User: The target is a DUF6966 domain-containing protein from Alteromonadales: MKHDYGEYQAKLERMIDLLYSHNELHWANYFKKSAEFLSKGQPQKSIYHSLGAYGGMSSINDCLAFTGASEQDLKLGFQLRHELWLICKSKQSMLKRILEF

The starting nanobody, numbered sequentially, is: QVQLQESGGGLVQAGGSLRLSCAASGSTFRISAMGWYRQAPGKEREFVAGIRIVGFTDYADSVKGRFTISRDNAKNTVYLQMNSLKPEDTAVYYCAVFLFRGGGLTDFRTGNADYWGQGTQVTVSS

In silico complex, binder last:
Amino acid sequence: MKHDYGEYQAKLERMIDLLYSHNELHWANYFKKSAEFLSKGQPQKSIYHSLGAYGGMSSINDCLAFTGASEQDLKLGFQLRHELWLICKSKQSMLKRILEF
Amino acid sequence: QVQLQESGGGLVQAGGSLRLSCAASGSTFRISAMGWYRQAPGKEREFVAGIRIVGFTDYADSVKGRFTISRDNAKNTVYLQMNSLKPEDTAVYYCAVFLFRGGGLTDFRTGNADYWGQGTQVTVSS
């Protein structure tokens, strides 16, 4: 098991945890699928799935509000949203994705 | 609410193997991690093995290399394969579930699980 995905795993879990704590069920369930890919040993499939949240209309950038969150949790949520995107971009690899099949 | 059903315990000779299972049912959508703990008579409950939703596993030093935890997400079931069993492994084994609650990642060594099974006895004879 390579440590290349340790930071991604941690940020993914923290994002899911925050999303459930604020009843953001759509995005929490979306990222649980990313976690499932990781648990099956498919880290690139997980990363490409997570990046899907940021593309197109009605992306996580457009729709995530954290309704009712404290100022502290709101800051954490927007920070995690950005940092998860960054780690996904830094770790994505078309070659490794192809080899996961 | 989450309900846990353990199975697979029993009596086995030293050097033998057992496989424990724990099936979670009920409101399972918020499960972040599942784990196994054990308690021998007169001792405190101790961490054995845990697995987080992302597949990350952790083990107590005393069982590393002999025990393997795995998870079937489709069935919300965790397994503990116990090989090379020793009399010192004799205990009641408890399944535990941790939920996503905010505040950070699961720390198995705290033992602060949200739900516990009723336990299954494992007895290893010399």
């Amino acid at each position: 098991m390579k440590h290349d995905y340790g930071e991604y795993q941690a940020k993914l879990e923290r994002m899911i945890d925050l999303l459930y704590s604020h009843n953001e069920l759509h995005w929490a369930n979306y990222f649980k699928k990313s976690a499932e890919f990781l648990s099956k040993g498919q880290p690139q499939k997980s990363i490409y799935h997570s990046l899907g949240a940021y593309g197109g209309m009605s992306s996580i950038n457009d729709c995530l509000a954290f309704t009712g969150a404290s100022e502290q949790d709101l800051k954490l949520g927007f920070q995690l949203r950005h940092e998860l995107w960054l780690i996904c971009k830094s770790k994505q690899s078309m070659l490794k994705r192809i080899l996961e099949f | 609410q989450v309900q846990l059903q353990e199975s697979g315990g029993g009596l086995v000779q030293a050097g033998g193997s057992l496989r424990l299972s724990c099936a979670a049912s009920g409101s399972t959508f918020r499960i972040s991690a599942m784990g196994w703990y054990r308690q021998a008579p007169g001792k405190e409950r101790e961490f054995v093995a845990g697995i987080r939703i992302v597949g990350f596993t952790d083990y107590a030093d005393s069982v590393k290399g002999r025990f393997t935890i795995s998870r079937d997400n489709a069935k919300n079931t965790v397994y503990l394969q116990m090989n090379s069993l020793k009399p010192e492994d004799t205990a009641v084994y408890y399944c535990a579930v941790f939920l996503f609650r905010g505040g950070g990642l699961t720390d198995f060594r705290t033992g602060n699980a949200d739900y516990w099974g009723q336990g299954t006895q494992v007895t290893v004879s010399s």

Reply: All structures and binding effects here are computed predictions that only experiments could confirm.

User: What does changing the binder's leucine 105 to isoleucine do?

Reply: Predicted affinity increases, and this mutant becomes the best design so far. Like leucine, isoleucine in this CDR3 position rests against the target's Glu13 and Arg14, but it also reaches Ala10. Its different branching may fit that helix better.

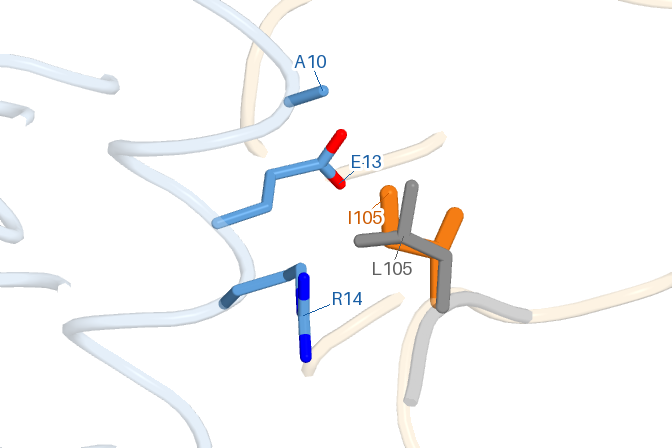
Leucine 105 to isoleucine, with the old side chain gray, the new one orange, and target Ala10, Glu13 and Arg14 blue. Throughout, dashed lines are the polar contacts of just the one model drawn; the text goes by what most predictions agree on, which may be fewer bonds.

User: And glycine 102 to alanine?

Reply: Computed binding goes down sharply, leaving no reliable pose. This CDR3 glycine hydrogen-bonds through its backbone to target Asp17, an arrangement that may have no room for a methyl group.

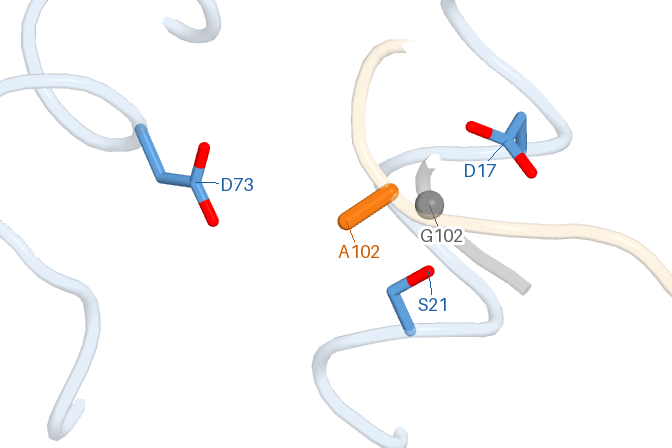
Glycine 102 to alanine, near target Asp17, Ser21 and Asp73.

User: What about phenylalanine 100 to histidine?

Reply: The modelled interface deteriorates. In CDR3, Phe100 covers target Ile16, Asp17 and Tyr20. Histidine adds a hydrogen bond to Asp17 but loses Ile16, perhaps being too polar for this patch. Although CDR2 gains contacts, binder Phe29 loses its hold on target Tyr20 and Lys32.

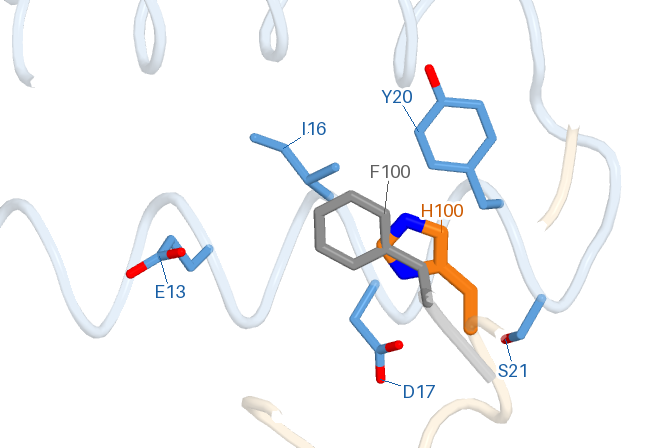
Phenylalanine 100 to histidine, beside target Ile16, Asp17 and Tyr20.

User: How does valine 54 to phenylalanine fare?

Reply: It scores far below the best design so far, with no dependable placement. Valine in CDR2 nestles among target Gln9, Glu13, Ala35 and Leu38, where a ring is probably too bulky.

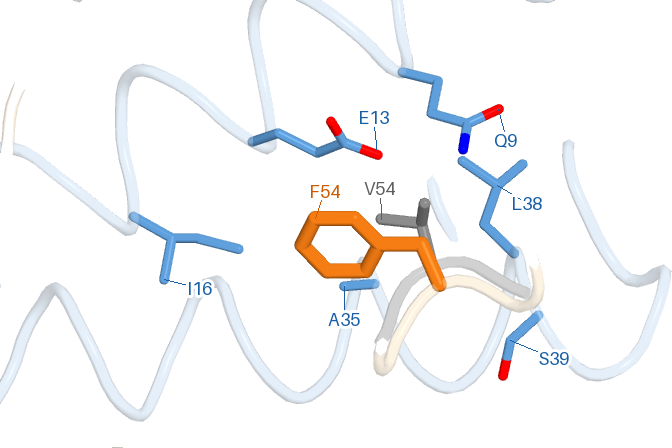
Valine 54 to phenylalanine, among target Gln9, Glu13, Ala35 and Leu38.

User: Suppose arginine 52 to valine comes with phenylalanine 100 to proline?

Reply: The predicted effect is strongly negative, and the pose is uncertain. The pair removes both CDR2's salt bridge to target Glu13 and the ring covering target Ile16 and Tyr20. Either loss could matter, and their effects cannot be separated.

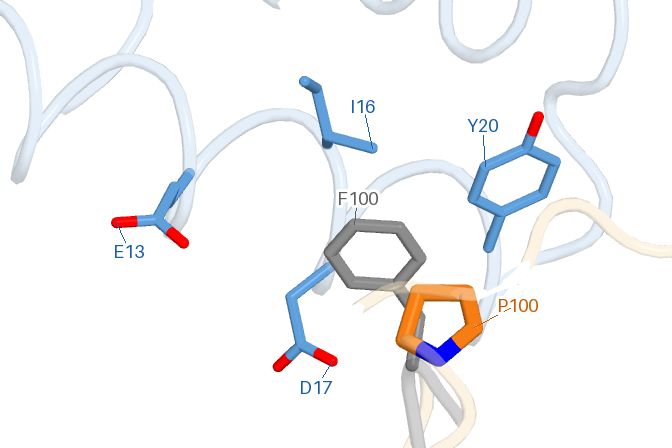
Phenylalanine 100 to proline, overlaid on the earlier pose near target Glu13, Ile16, Asp17 and Tyr20.

User: What follows from isoleucine 53 to histidine?

Reply: Predicted affinity decreases greatly, and no convincing complex emerges. This CDR2 isoleucine lies against target Lys32 and Ala35, whose aliphatic surfaces may suit a polar ring poorly.

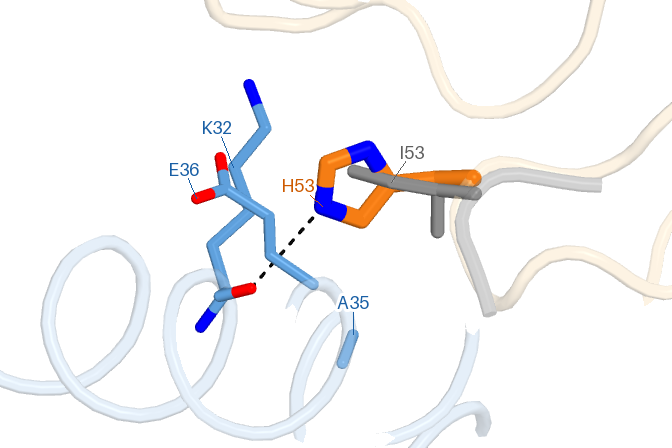
Isoleucine 53 to histidine, beside target Lys32, Ala35 and Glu36.

User: And arginine 30 to glutamate, in CDR1?

Reply: Computed binding goes down steeply, without a trustworthy pose. Arginine leans on target Tyr20 and hydrogen-bonds to its backbone and to target Asn23. The shorter, negative glutamate side chain cannot donate such bonds, which may explain the drop.

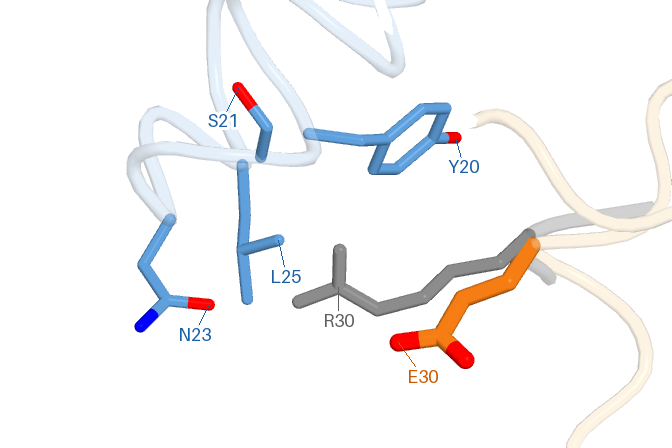
Arginine 30 to glutamate, overlaid on the earlier pose near target Tyr20 and Asn23.

User: What about its neighbour, phenylalanine 29 to aspartate?

Reply: The modelled interface improves, so Asp29 is carried forward with Ile105. The ring's contact with target Tyr20 disappears, but the backbone hydrogen bonds to target Tyr20 and Lys32 persist. A negative charge near that lysine may help, though the contacts do not establish this. Elsewhere, Ile105 gains contact with target Asp17, while binder Ile53, Asn73 and Gly103 lose interactions.

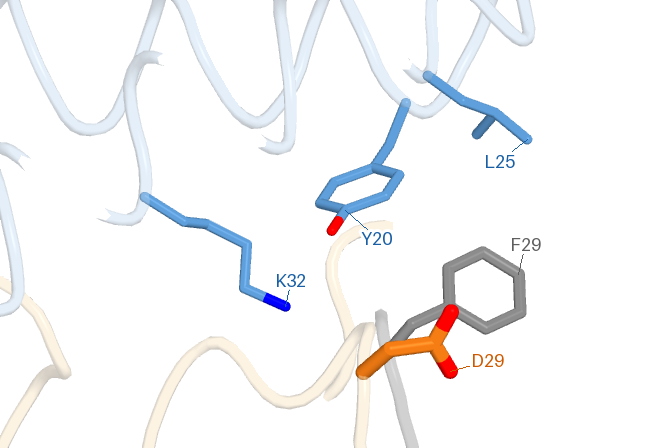
Phenylalanine 29 to aspartate, beside target Tyr20, Leu25 and Lys32.

User: What happens with valine 54 to lysine?

Reply: Predicted affinity decreases sharply, and the binder's placement becomes unclear. Valine now sits against target Gln9, Leu12 and Glu13, a site probably too confined for a long, charged chain.

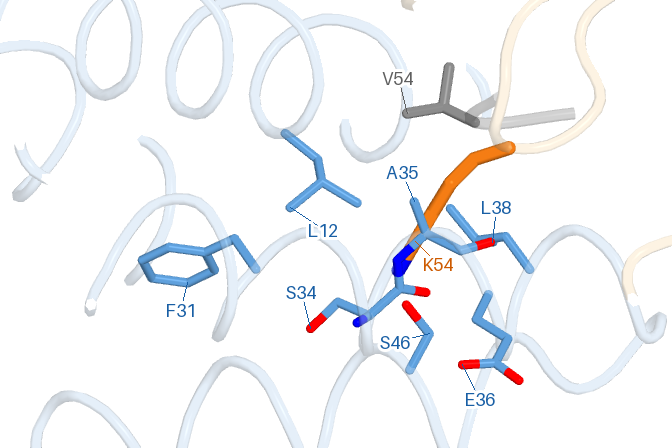
Valine 54 to lysine, overlaid on the earlier pose near target Leu12, Ala35 and Leu38.

User: How about phenylalanine 100 to leucine plus isoleucine 105 to lysine?

Reply: This mutant scores far below the best design so far and lacks a credible pose. It removes the ring beside target Tyr20 and puts a charge where isoleucine meets target Glu13 and Asp17. Either replacement could disrupt CDR3 packing.

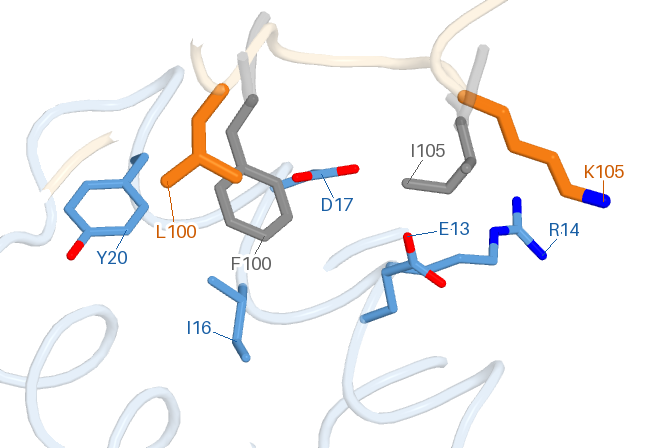
Phenylalanine 100 to leucine and isoleucine 105 to lysine, with target Glu13, Arg14, Ile16, Asp17 and Tyr20.

User: And valine 54 to threonine plus arginine 109 to threonine?

Reply: Computed binding goes up, and both replacements are kept. Threonine resembles valine in shape but has a hydroxyl. On the target, it retains Gln9 and Glu13, trades Leu12 for Ala35 and Leu38, and hydrogen-bonds to Glu13, while its backbone bonds to Ser39 instead of Gln9. Binder Phe56 also gains target Tyr5 and Leu38, and framework Asn73 regains its bond to Ser39. Position 109 in CDR3 has no steady target contact before or after, so Thr54 offers the more visible explanation, but neither replacement is tested alone.

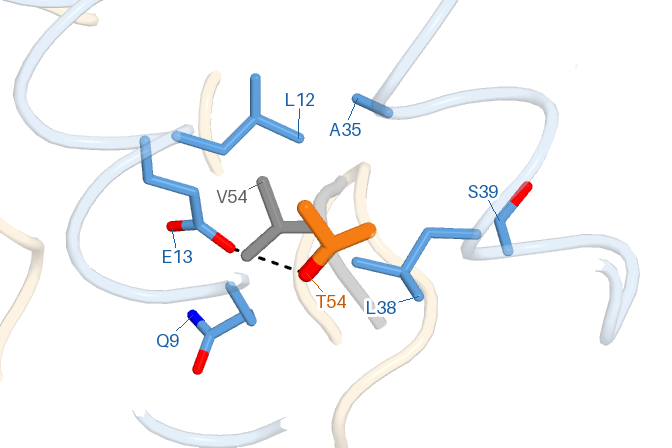
Valine 54 to threonine, among target Gln9, Leu12, Glu13, Ala35, Leu38 and Ser39.

User: What does glycine 103 to arginine do?

Reply: Predicted affinity is about the same, so glycine stays. The CDR3 backbone still bonds to target Asp17, and the added side chain finds no partner on the target.

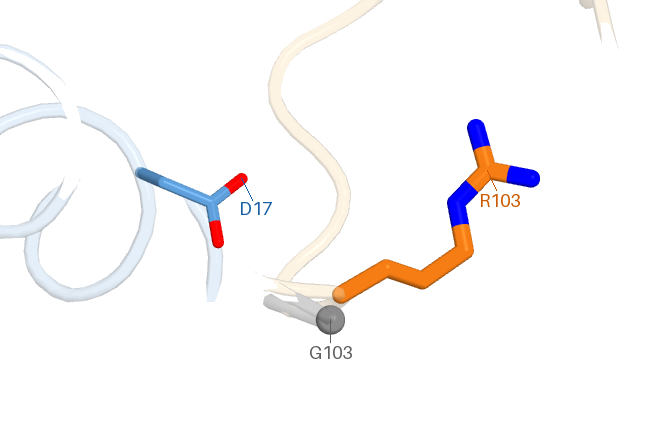
Glycine 103 to arginine, beside target Asp17.

User: And phenylalanine 100 to valine?

Reply: The modelled interface deteriorates greatly. Valine touches target Asp17 and Tyr20 but, like histidine, misses Ile16. This suggests that the position needs reach as well as hydrophobicity.

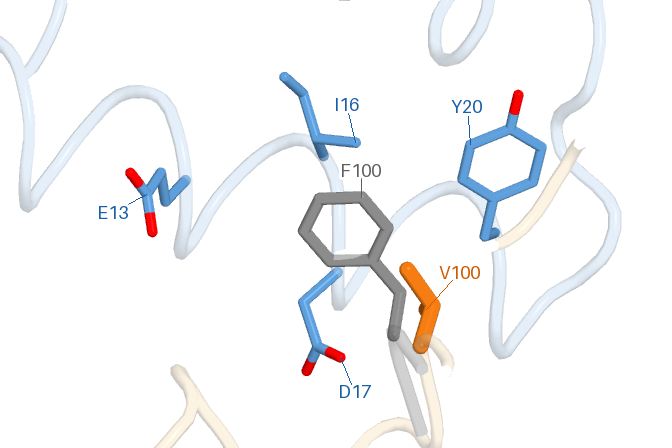
Phenylalanine 100 to valine, near target Ile16, Asp17 and Tyr20.

User: How does isoleucine 105 to valine compare?

Reply: It scores about level, and isoleucine remains. The smaller side chain contacts target Arg14 in place of Ala10 and Glu13, apparently an even exchange.

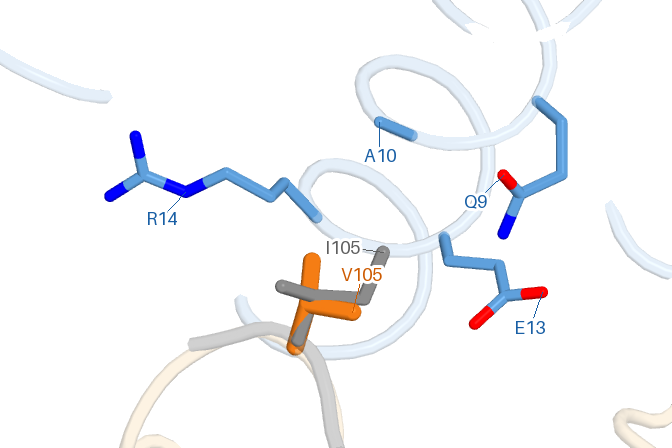
Isoleucine 105 to valine, beside target Ala10, Glu13 and Arg14.

User: What about phenylalanine 100 to lysine?

Reply: The predicted effect is heavily negative, with no well-defined complex. A flexible, charged chain probably cannot reproduce the ring's broad contact with target Ile16 and Tyr20, even with acidic Asp17 alongside them.

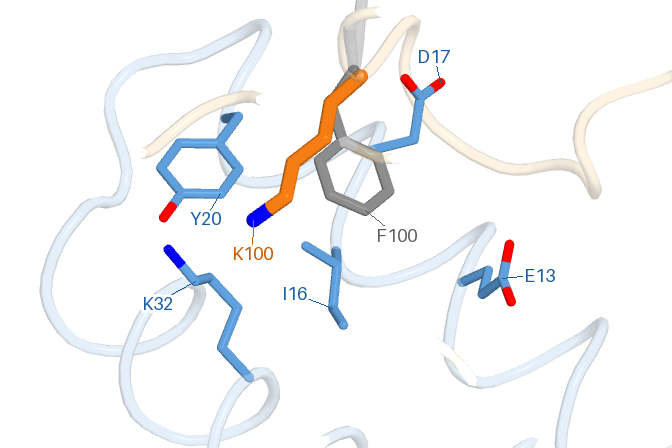
Phenylalanine 100 to lysine, overlaid on the earlier pose near target Ile16, Asp17 and Tyr20.

User: And glycine 103 to tryptophan?

Reply: Computed binding is essentially unchanged, and glycine is retained. The backbone bond to target Asp17 survives, and binder Ile105 picks up target Arg14. As with arginine, the backbone seems to be what counts here.

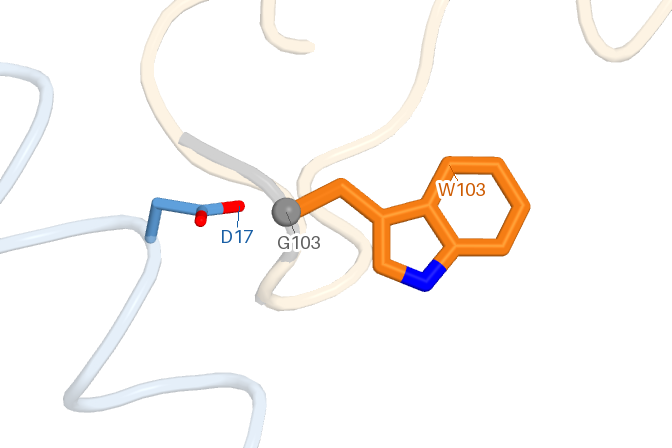
Glycine 103 to tryptophan, beside target Asp17.

User: What comes of glycine 55 to threonine?

Reply: Predicted affinity decreases, so the replacement is dropped. This CDR2 glycine only grazes target Ser39. Threonine packs against that serine, but binder Thr54 loses its backbone bond to it and binder Phe56 loses target Leu38. The added bulk may displace the loop.

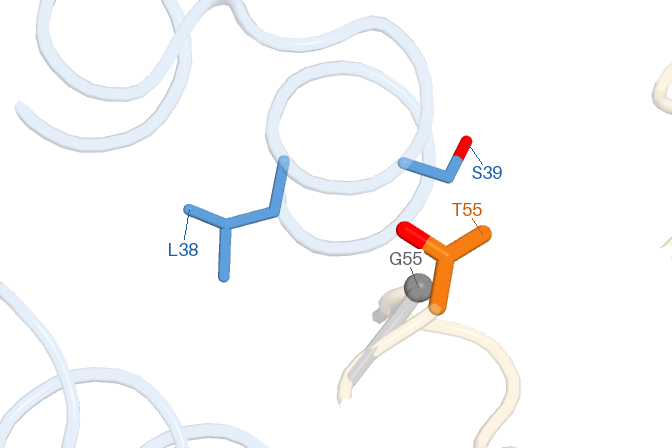
Glycine 55 to threonine, beside target Leu38 and Ser39.

User: Which design is best overall?

Reply: It combines phenylalanine 29 to aspartate, valine 54 to threonine, leucine 105 to isoleucine and arginine 109 to threonine. It scores far above the start, with a confidently predicted interface.

Its sequence is: QVQLQESGGGLVQAGGSLRLSCAASGSTDRISAMGWYRQAPGKEREFVAGIRITGFTDYADSVKGRFTISRDNAKNTVYLQMNSLKPEDTAVYYCAVFLFRGGGITDFTTGNADYWGQGTQVTVSS

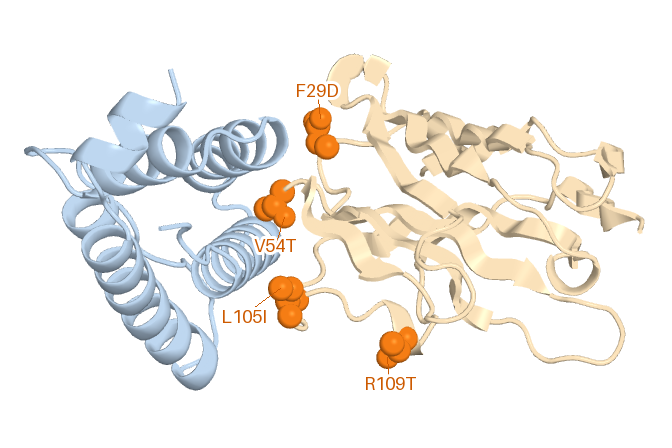
The final complex, with the target pale blue, the binder pale orange and the side chains that differ from the start as orange spheres.

User: What does this target want from a binder?

Reply: In CDR3, the predictions favor Phe100 across target Ile16, Asp17 and Tyr20, with the backbone of binder residues 101 to 104 hydrogen-bonding to Asp17. Position 102 appears to need glycine, whereas 103 tolerates large side chains. Isoleucine or valine suits 105.

In CDR2, they favor Arg52 paired with target Glu13, hydrophobic Ile53 on target Ala35, a compact residue such as threonine at 54, and glycine at 55. Binder Phe56 and Asn73 extend the interface to target Tyr5, Leu38 and Ser39. In CDR1, they favor Arg30 against target Tyr20 and Asn23, and aspartate over phenylalanine at 29.

They argue against smaller or polar substitutes for Phe100, added bulk at 54, 55 or 102, histidine at 53, and reversing the charge at 30.